Biochemist: The target is bacterial flavodoxin, with this sequence: MTLAKIVYASMTGNTEEIADIVSEAFENLNIEVEIDECTQVDAEDFEAADICVVATYTYGEGDLPDEIVDFYEELQELDLSGKVYGVCGSGDTFYEQYCKSVDDFDSAFTKTGASKGAENVKVEMAAEEEDIENLEAFAKKLVEAAS

The starting binder is: GPSPEEIAEFRARVRLVIRLMKKLGMRELLKEFVKIFGPPKAPDDPEIKRQLVELSEILERRLKAAQ

Folding the sequences together gives this model.
């Protein structure tokens, strides 16, 4: 049974909604899903998954959420060879460093040996209809890559 | 308002407390702590900064005792 694990950081609920959309998309594809807020799990928990997803927000001028910094640092040290990863998140195009934390986690995953299964999905503020479609396609590509 | 250095120090202290609470398995308290002290929270009261220092010192001692 293919297992997807989604870890998220969310301040206003927007990123939690993104994670929920991806989780539901995996369930509709008959993938077993675990979804957790980042302070409740360790990065090492990705070692049990076939598909690893991070959903994050970007704070201020491109900062990682304080609550996910240790997770981010721990992730970079893991060996996740043979696994598929994807990164998504929310931000505000008002800032020059739009969704930089998504790019940061993409880079962190590359250090682990995991394979990128889909392009990053960056959502401005709350998810709209097009964003939902992009997140559903994102989940589908991740499942295909893990097959 | 607080200087960039004061903001950075405050956020570093918040991150330290988060790390310590996570290592100690204080999951429910950690969720509430993040709601209160997560971004965009910054120091606007020196007493709050002092209390965070004291908290981190208490948590460090508890972690040592648990090892």
């Amino acid at each position: 049974m293919t297992l997807a694990k989604i870890v998220y950081a969310s301040m206003t609920g927007n990123t939690e909604e993104i994670a929920d959309i991806v989780s539901e998309a995996f369930e509709n594809l008959n993938i077993e899903v675990e979804i957790d807020e980042c302070t409740q799990v360790d990065a090492e928990d990705f070692e049990a998954a076939d598909i690893c997803v991070v959903a994050t927000y970007t704070y201020g001028e491109g900062d990682l959420p304080d609550e996910i910094v240790d997770f981010y640092e721990e992730l970079q040290e893991l060996d996740l060879s043979g696994k598929v990863y994807g990164v998504c998140g929310s931000g505000d195009t008002f800032y020059e460093q739009y969704c930089k934390s998504v790019d940061d986690f993409d880079s962190a995953f590359t250090k682990t040996g995991a394979s990128k299964g889909a392009e990053n999905v960056k959502v401005e503020m709350a998810a709209e209809e097009e964003d939902i479609e992009n997140l559903e396609a994102f989940a589908k590509k991740l499942v295909e890559a893990a097959s | 308002g607080p200087s960039p250095e004061e903001i950075a120090e405050f956020r570093a202290r918040v991150r330290l407390v988060i790390r310590l609470m996570k290592k100690l398995g204080m999951r429910e308290l950690l969720k509430e702590f993040v709601k209160i002290f997560g971004p965009p929270k910054a120091p606007d009261d020196p007493e709050i900064k002092r209390q965070l220092v004291e908290l981190s010192e208490i948590l460090e001692r508890r972690l040592k005792a648990a090892q």

Structural biologist: Every structure and outcome here is computed, and none is confirmed by experiment.

Biochemist: Assess whether R to N at position 27, with L to W at position 30, damages binding.

Structural biologist: It doesn't; predicted binding is stable, and the parent stays. In the binder's second helix, N27 keeps arginine's contacts with target Q40 and adds a hydrogen bond to target T39's backbone. W30 rests against T39, as leucine does.

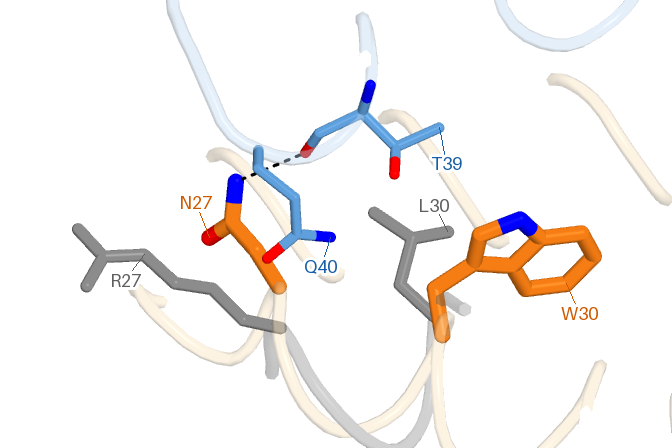
R to N at position 27 and L to W at position 30 beside T39 and Q40, with old side chains gray, new ones orange and target residues blue. These views use one predicted model apiece and draw its polar contacts as dashes; the discussion ignores those that don't recur across predictions.

Biochemist: How does L to Y at position 30 alter recognition?

Structural biologist: Predicted recognition worsens sharply. Leucine sits against target T39, whereas the tyrosine variant has no reliable placement. Size alone seems an unlikely cause, since the larger tryptophan is tolerated alongside N27.

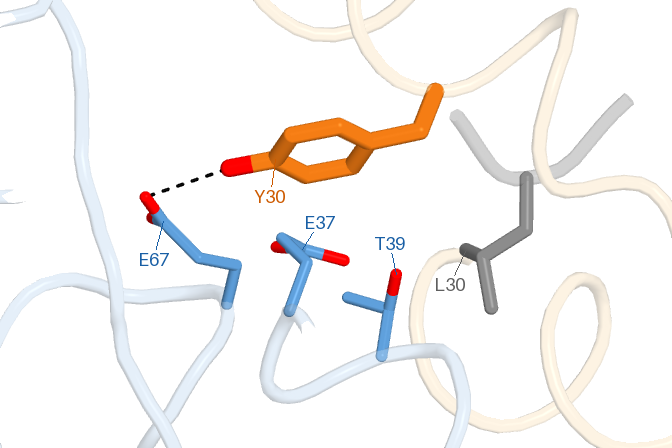
L to Y at position 30, with target E37, T39 and E67.

Biochemist: Does P to E at position 40 improve binding?

Structural biologist: No, it's predicted to be roughly neutral, so proline stays. This binder loop residue touches target M11 and Y59, and glutamate keeps only M11. Gains elsewhere, including a salt bridge from binder K22 to target D70, may compensate.

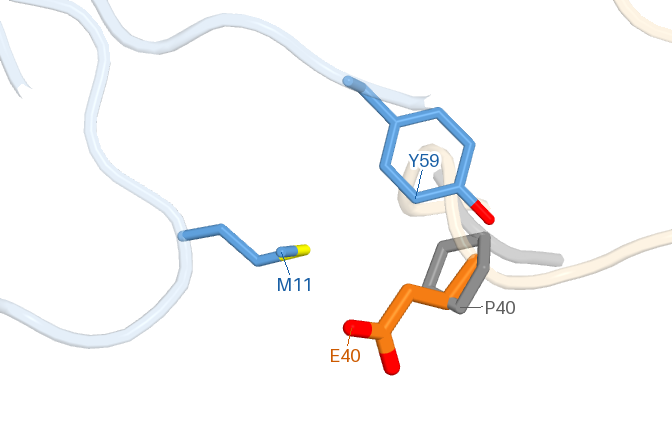
P to E at position 40, with target M11 and Y59.

Biochemist: Assess whether V to F at position 34 damages binding.

Structural biologist: It doesn't; modelled binding holds steady, and valine stays. Either side chain reaches from the second helix to target E67, so the ring finds no new partner.

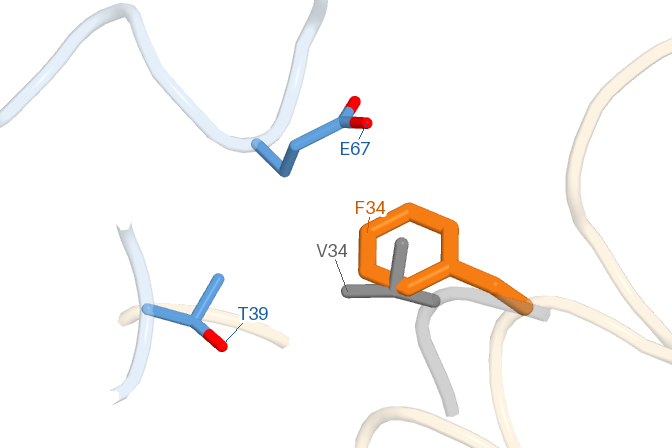
V to F at position 34, with target T39 and E67.

Biochemist: How does V to F at position 14 alter recognition?

Structural biologist: Predicted recognition improves, and this becomes the parent. Valine, in the binder's first helix, only grazes target D66, while phenylalanine lies against D66 and E67. The ring probably covers the nonpolar parts of those acidic side chains, outweighing the loss of binder K22's salt bridge to target D42.

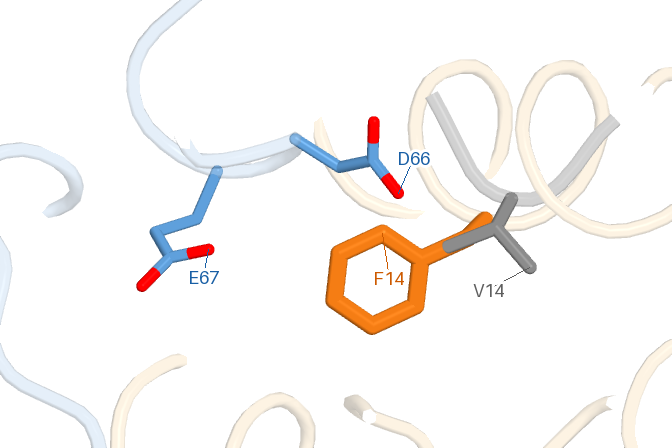
V to F at position 14, with target D66 and E67.

Biochemist: Does F to K at position 14, with K to Y at position 22, improve binding?

Structural biologist: No, predicted binding is worse. K14 trades the ring's packing for a salt bridge to target D66. Position 22, also in the first helix, goes from skimming target T39 to touching D70 and hydrogen bonding to E74. These polar gains may not replace the ring, though either substitution could be responsible.

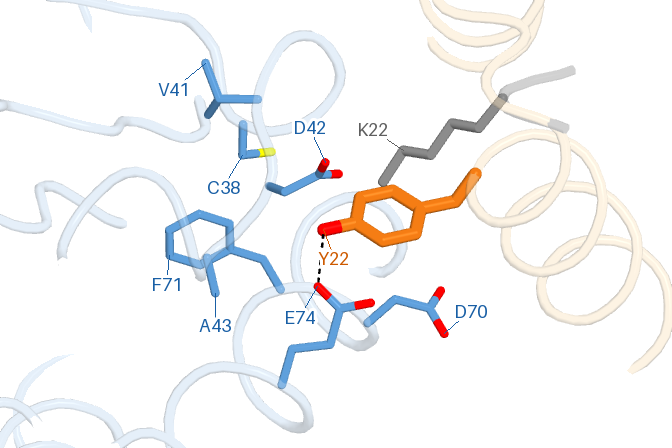
K to Y at position 22, with nearby target residues including D42, D70 and E74.

Biochemist: Assess whether P to G at position 39 damages binding.

Structural biologist: It doesn't; predicted binding improves, and G39 is carried forward. Proline leans on target M11 and Y59, whereas glycine hydrogen bonds to Y59 through its backbone. Glycine's flexibility and free backbone NH may help the binder's loop settle there.

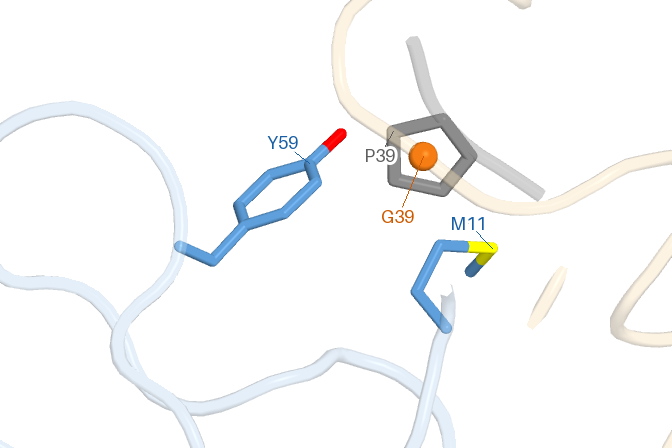
P to G at position 39, with target M11 and Y59.

Biochemist: How does G to P at position 38 alter recognition?

Structural biologist: Modelled recognition worsens. Both residues merely brush target M11, but binder F14 loses target E67, even as binder P40 gains a backbone hydrogen bond to target Y59. Proline may constrain the loop and shift the binder.

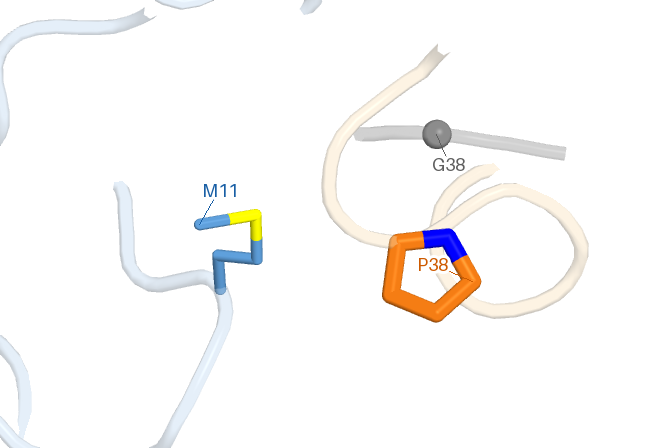
G to P at position 38, with target M11.

Biochemist: Does L to S at position 30, with G to F at position 38, improve binding?

Structural biologist: No, it's expected to bind less well. S30 still touches target T39, and F38 makes fuller contact with target M11 than glycine does. However, binder K31 loses target Q40, and binder P40 loses target Y59. The substitutions' separate effects are unknown.

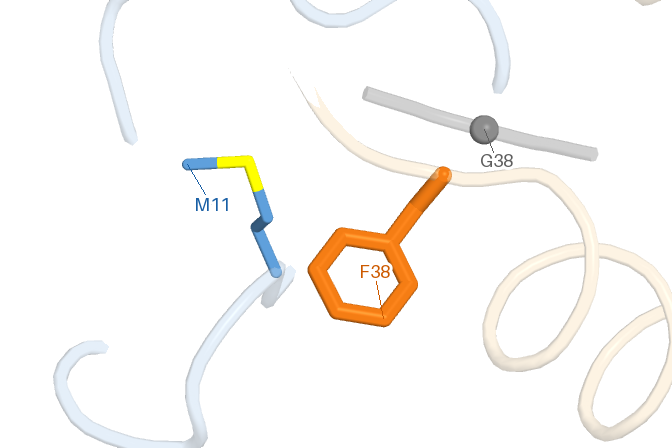
G to F at position 38, with target M11.

Biochemist: Assess whether L to Q at position 30 damages binding.

Structural biologist: It does; predicted binding suffers. Glutamine still meets target T39, but binder I18 and K31 lose target E67 and Q40, respectively. Nonpolar leucine may seat the helices better than a polar amide does.

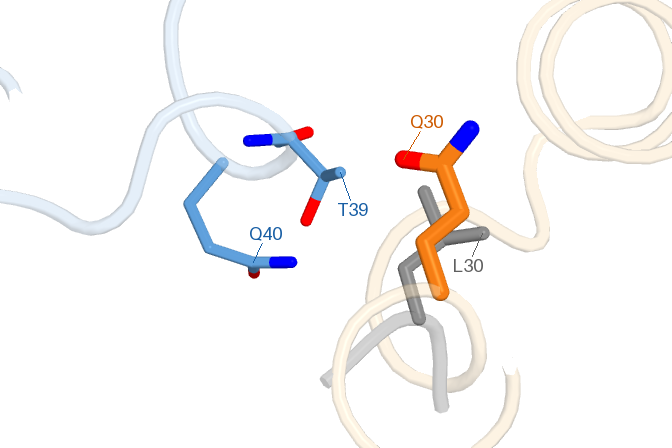
L to Q at position 30, with target T39 and Q40.

Biochemist: How does L to M at position 52 alter recognition?

Structural biologist: Predicted recognition is essentially unchanged, and leucine stays. Neither residue, in the binder's third helix, makes lasting contact with the target. Binder K31 exchanges packing against target Q40 for a hydrogen bond to Y8.

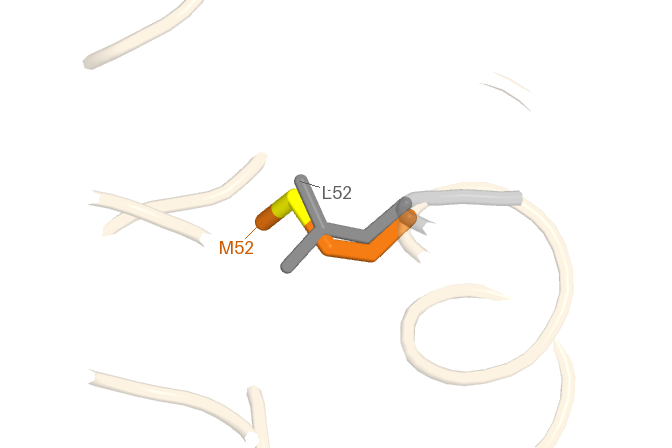
L to M at position 52, with no target residue close enough to draw.

Biochemist: Does R to Y at position 11, with G to Y at position 39, improve binding?

Structural biologist: No, predicted binding is far worse, with no dependable arrangement of the complex. In the parent, R11 of the first helix lies against target Y59 and forms salt bridges with D63 and D66, while G39 hydrogen bonds to Y59. Tyrosines remove the former's charge and the latter's flexibility; either loss could matter.

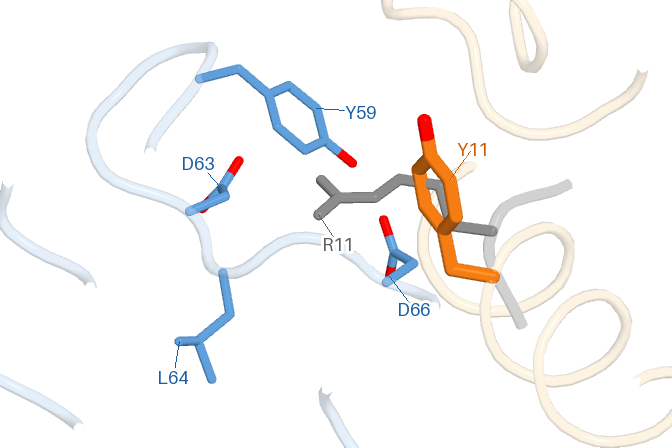
R to Y at position 11, with target Y59, D63, L64 and D66.

Biochemist: Assess whether E to R at position 28 damages binding.

Structural biologist: It doesn't; computed binding is stable, and the parent stays. Both side chains hardly reach target Q40 from the second helix, so the reversed charge probably lacks a partner.

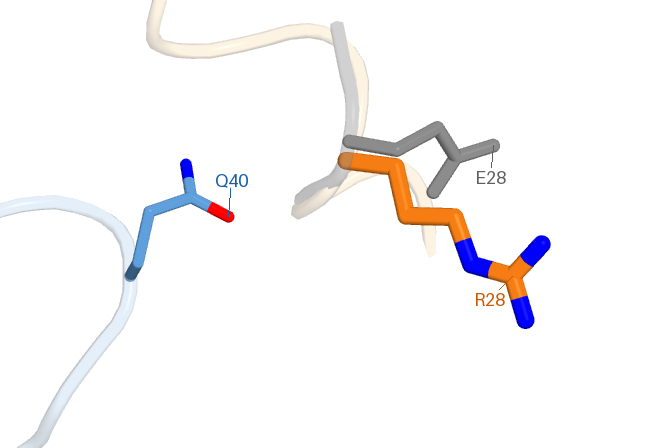
E to R at position 28, with target Q40.

Biochemist: How does R to E at position 11, with L to F at position 30, alter recognition?

Structural biologist: Predicted recognition is much poorer, and the binder finds no convincing position. Glutamate would face target D63 and D66, plausibly turning arginine's attraction into repulsion. But F30 also replaces the leucine against target T39, so charge cannot take all the blame.

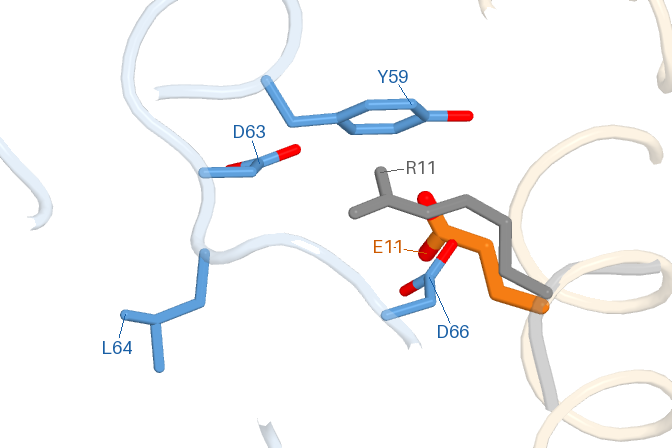
R to E at position 11, laid onto the parent's pose, with target Y59, D63, L64 and D66.

Biochemist: Does P to E at position 40, with D to E at position 44, improve binding?

Structural biologist: Yes, in the prediction, and this becomes the parent. E40 keeps proline's contact with target Y59 and adds a hydrogen bond to target G60's backbone. Loop position 44 has no persistent target contact either way. The new bond may help, but E40 alone is roughly neutral in the starting binder, so E44 or the earlier substitutions may contribute.

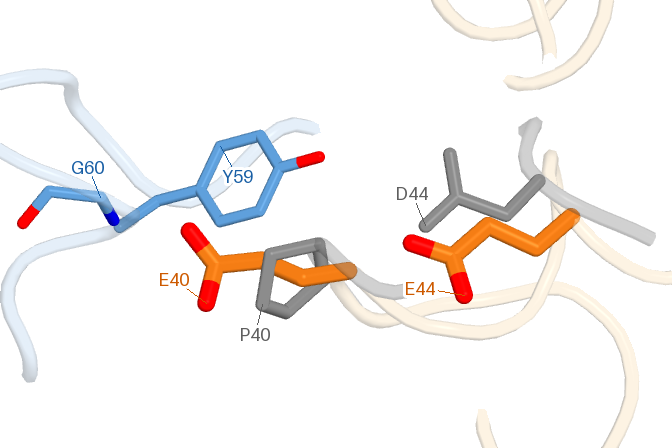
P to E at position 40 and D to E at position 44, with target Y59 and G60.

Biochemist: Assess whether F to I at position 14 damages binding.

Structural biologist: It does; predicted binding suffers badly. Isoleucine gives up the ring's packing against target D66 and E67, only grazing D66, as valine does. Binder R11 also loses target Y59. Hydrophobicity seems insufficient without the ring's reach and flat face.

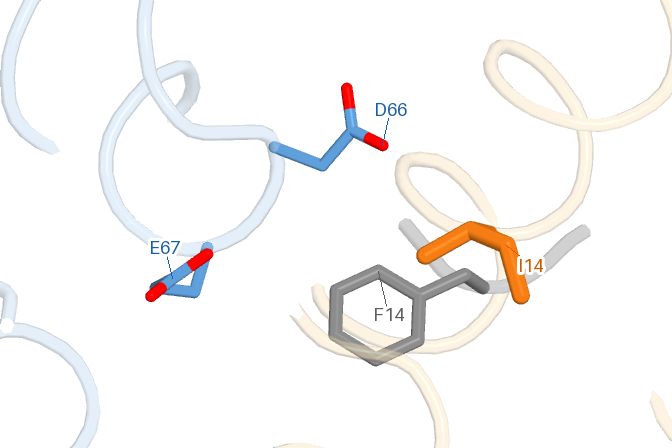
F to I at position 14, with target D66 and E67.

Biochemist: How does F to L at position 14, with L to Y at position 30, alter recognition?

Structural biologist: Modelled recognition worsens greatly, leaving no trustworthy placement. The ring against target D66 and E67 is gone, as is the leucine against target T39. Y30 alone has a similar effect in the starting binder, so this says little about L14.

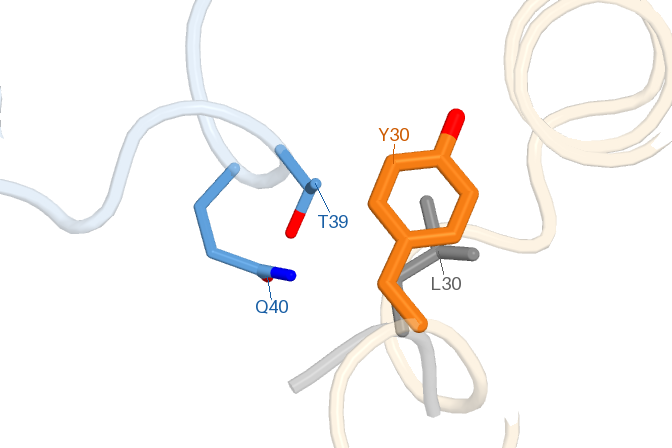
L to Y at position 30, with target T39 and Q40.

Biochemist: Does I to K at position 18 improve binding?

Structural biologist: No, predicted binding is far worse, and the binder's position becomes uncertain. Isoleucine, in the first helix, rests against target E67. Lysine could in principle pair with that acid, but the site seems to need nonpolar packing.

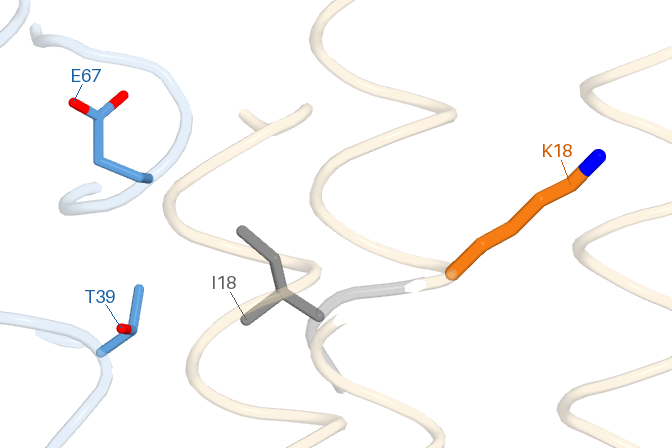
I to K at position 18, laid onto the parent's pose, with target T39 and E67.

Biochemist: Which design is best overall?

Structural biologist: The one carrying F14, G39, E40 and E44, which is predicted to bind far better than the starting binder: GPSPEEIAEFRARFRLVIRLMKKLGMRELLKEFVKIFGGEKAPEDPEIKRQLVELSEILERRLKAAQ

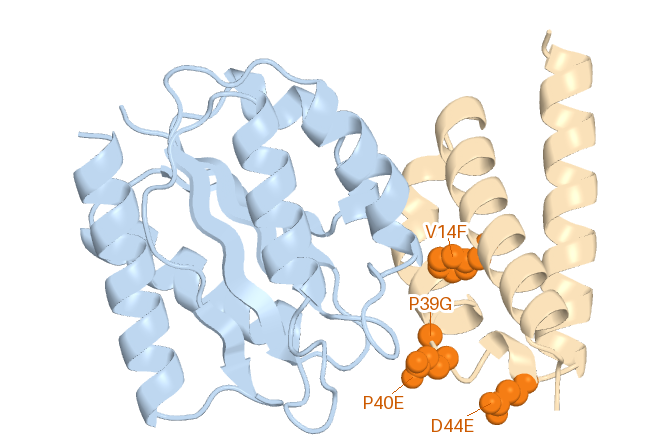
The final complex, with the target pale blue, the binder pale orange and side chains that differ from the start as orange spheres.

Biochemist: What does this target want from a binder?

Structural biologist: The predictions favor positive charges and nonpolar packing together against its acidic surface. Binder R11, R15 and R19 form salt bridges with target D63, D66 and D70. Beside them, an aromatic F14 covers target D66 and E67, while nonpolar I18 and V34 meet E67. From the second helix, L30 rests on target T39, R27 engages T39 through D42, and K31 reaches Y8 and E37. In the binder's loop, the predictions favor glycines at 38 and 39, with E40 against target Y59 and G60 in a design that also carries E44.

They disfavor isoleucine at 14, lysine at 18, tyrosine or glutamine at 30, and proline at 38. Replacing R11 also looks risky, though that evidence comes only from paired substitutions.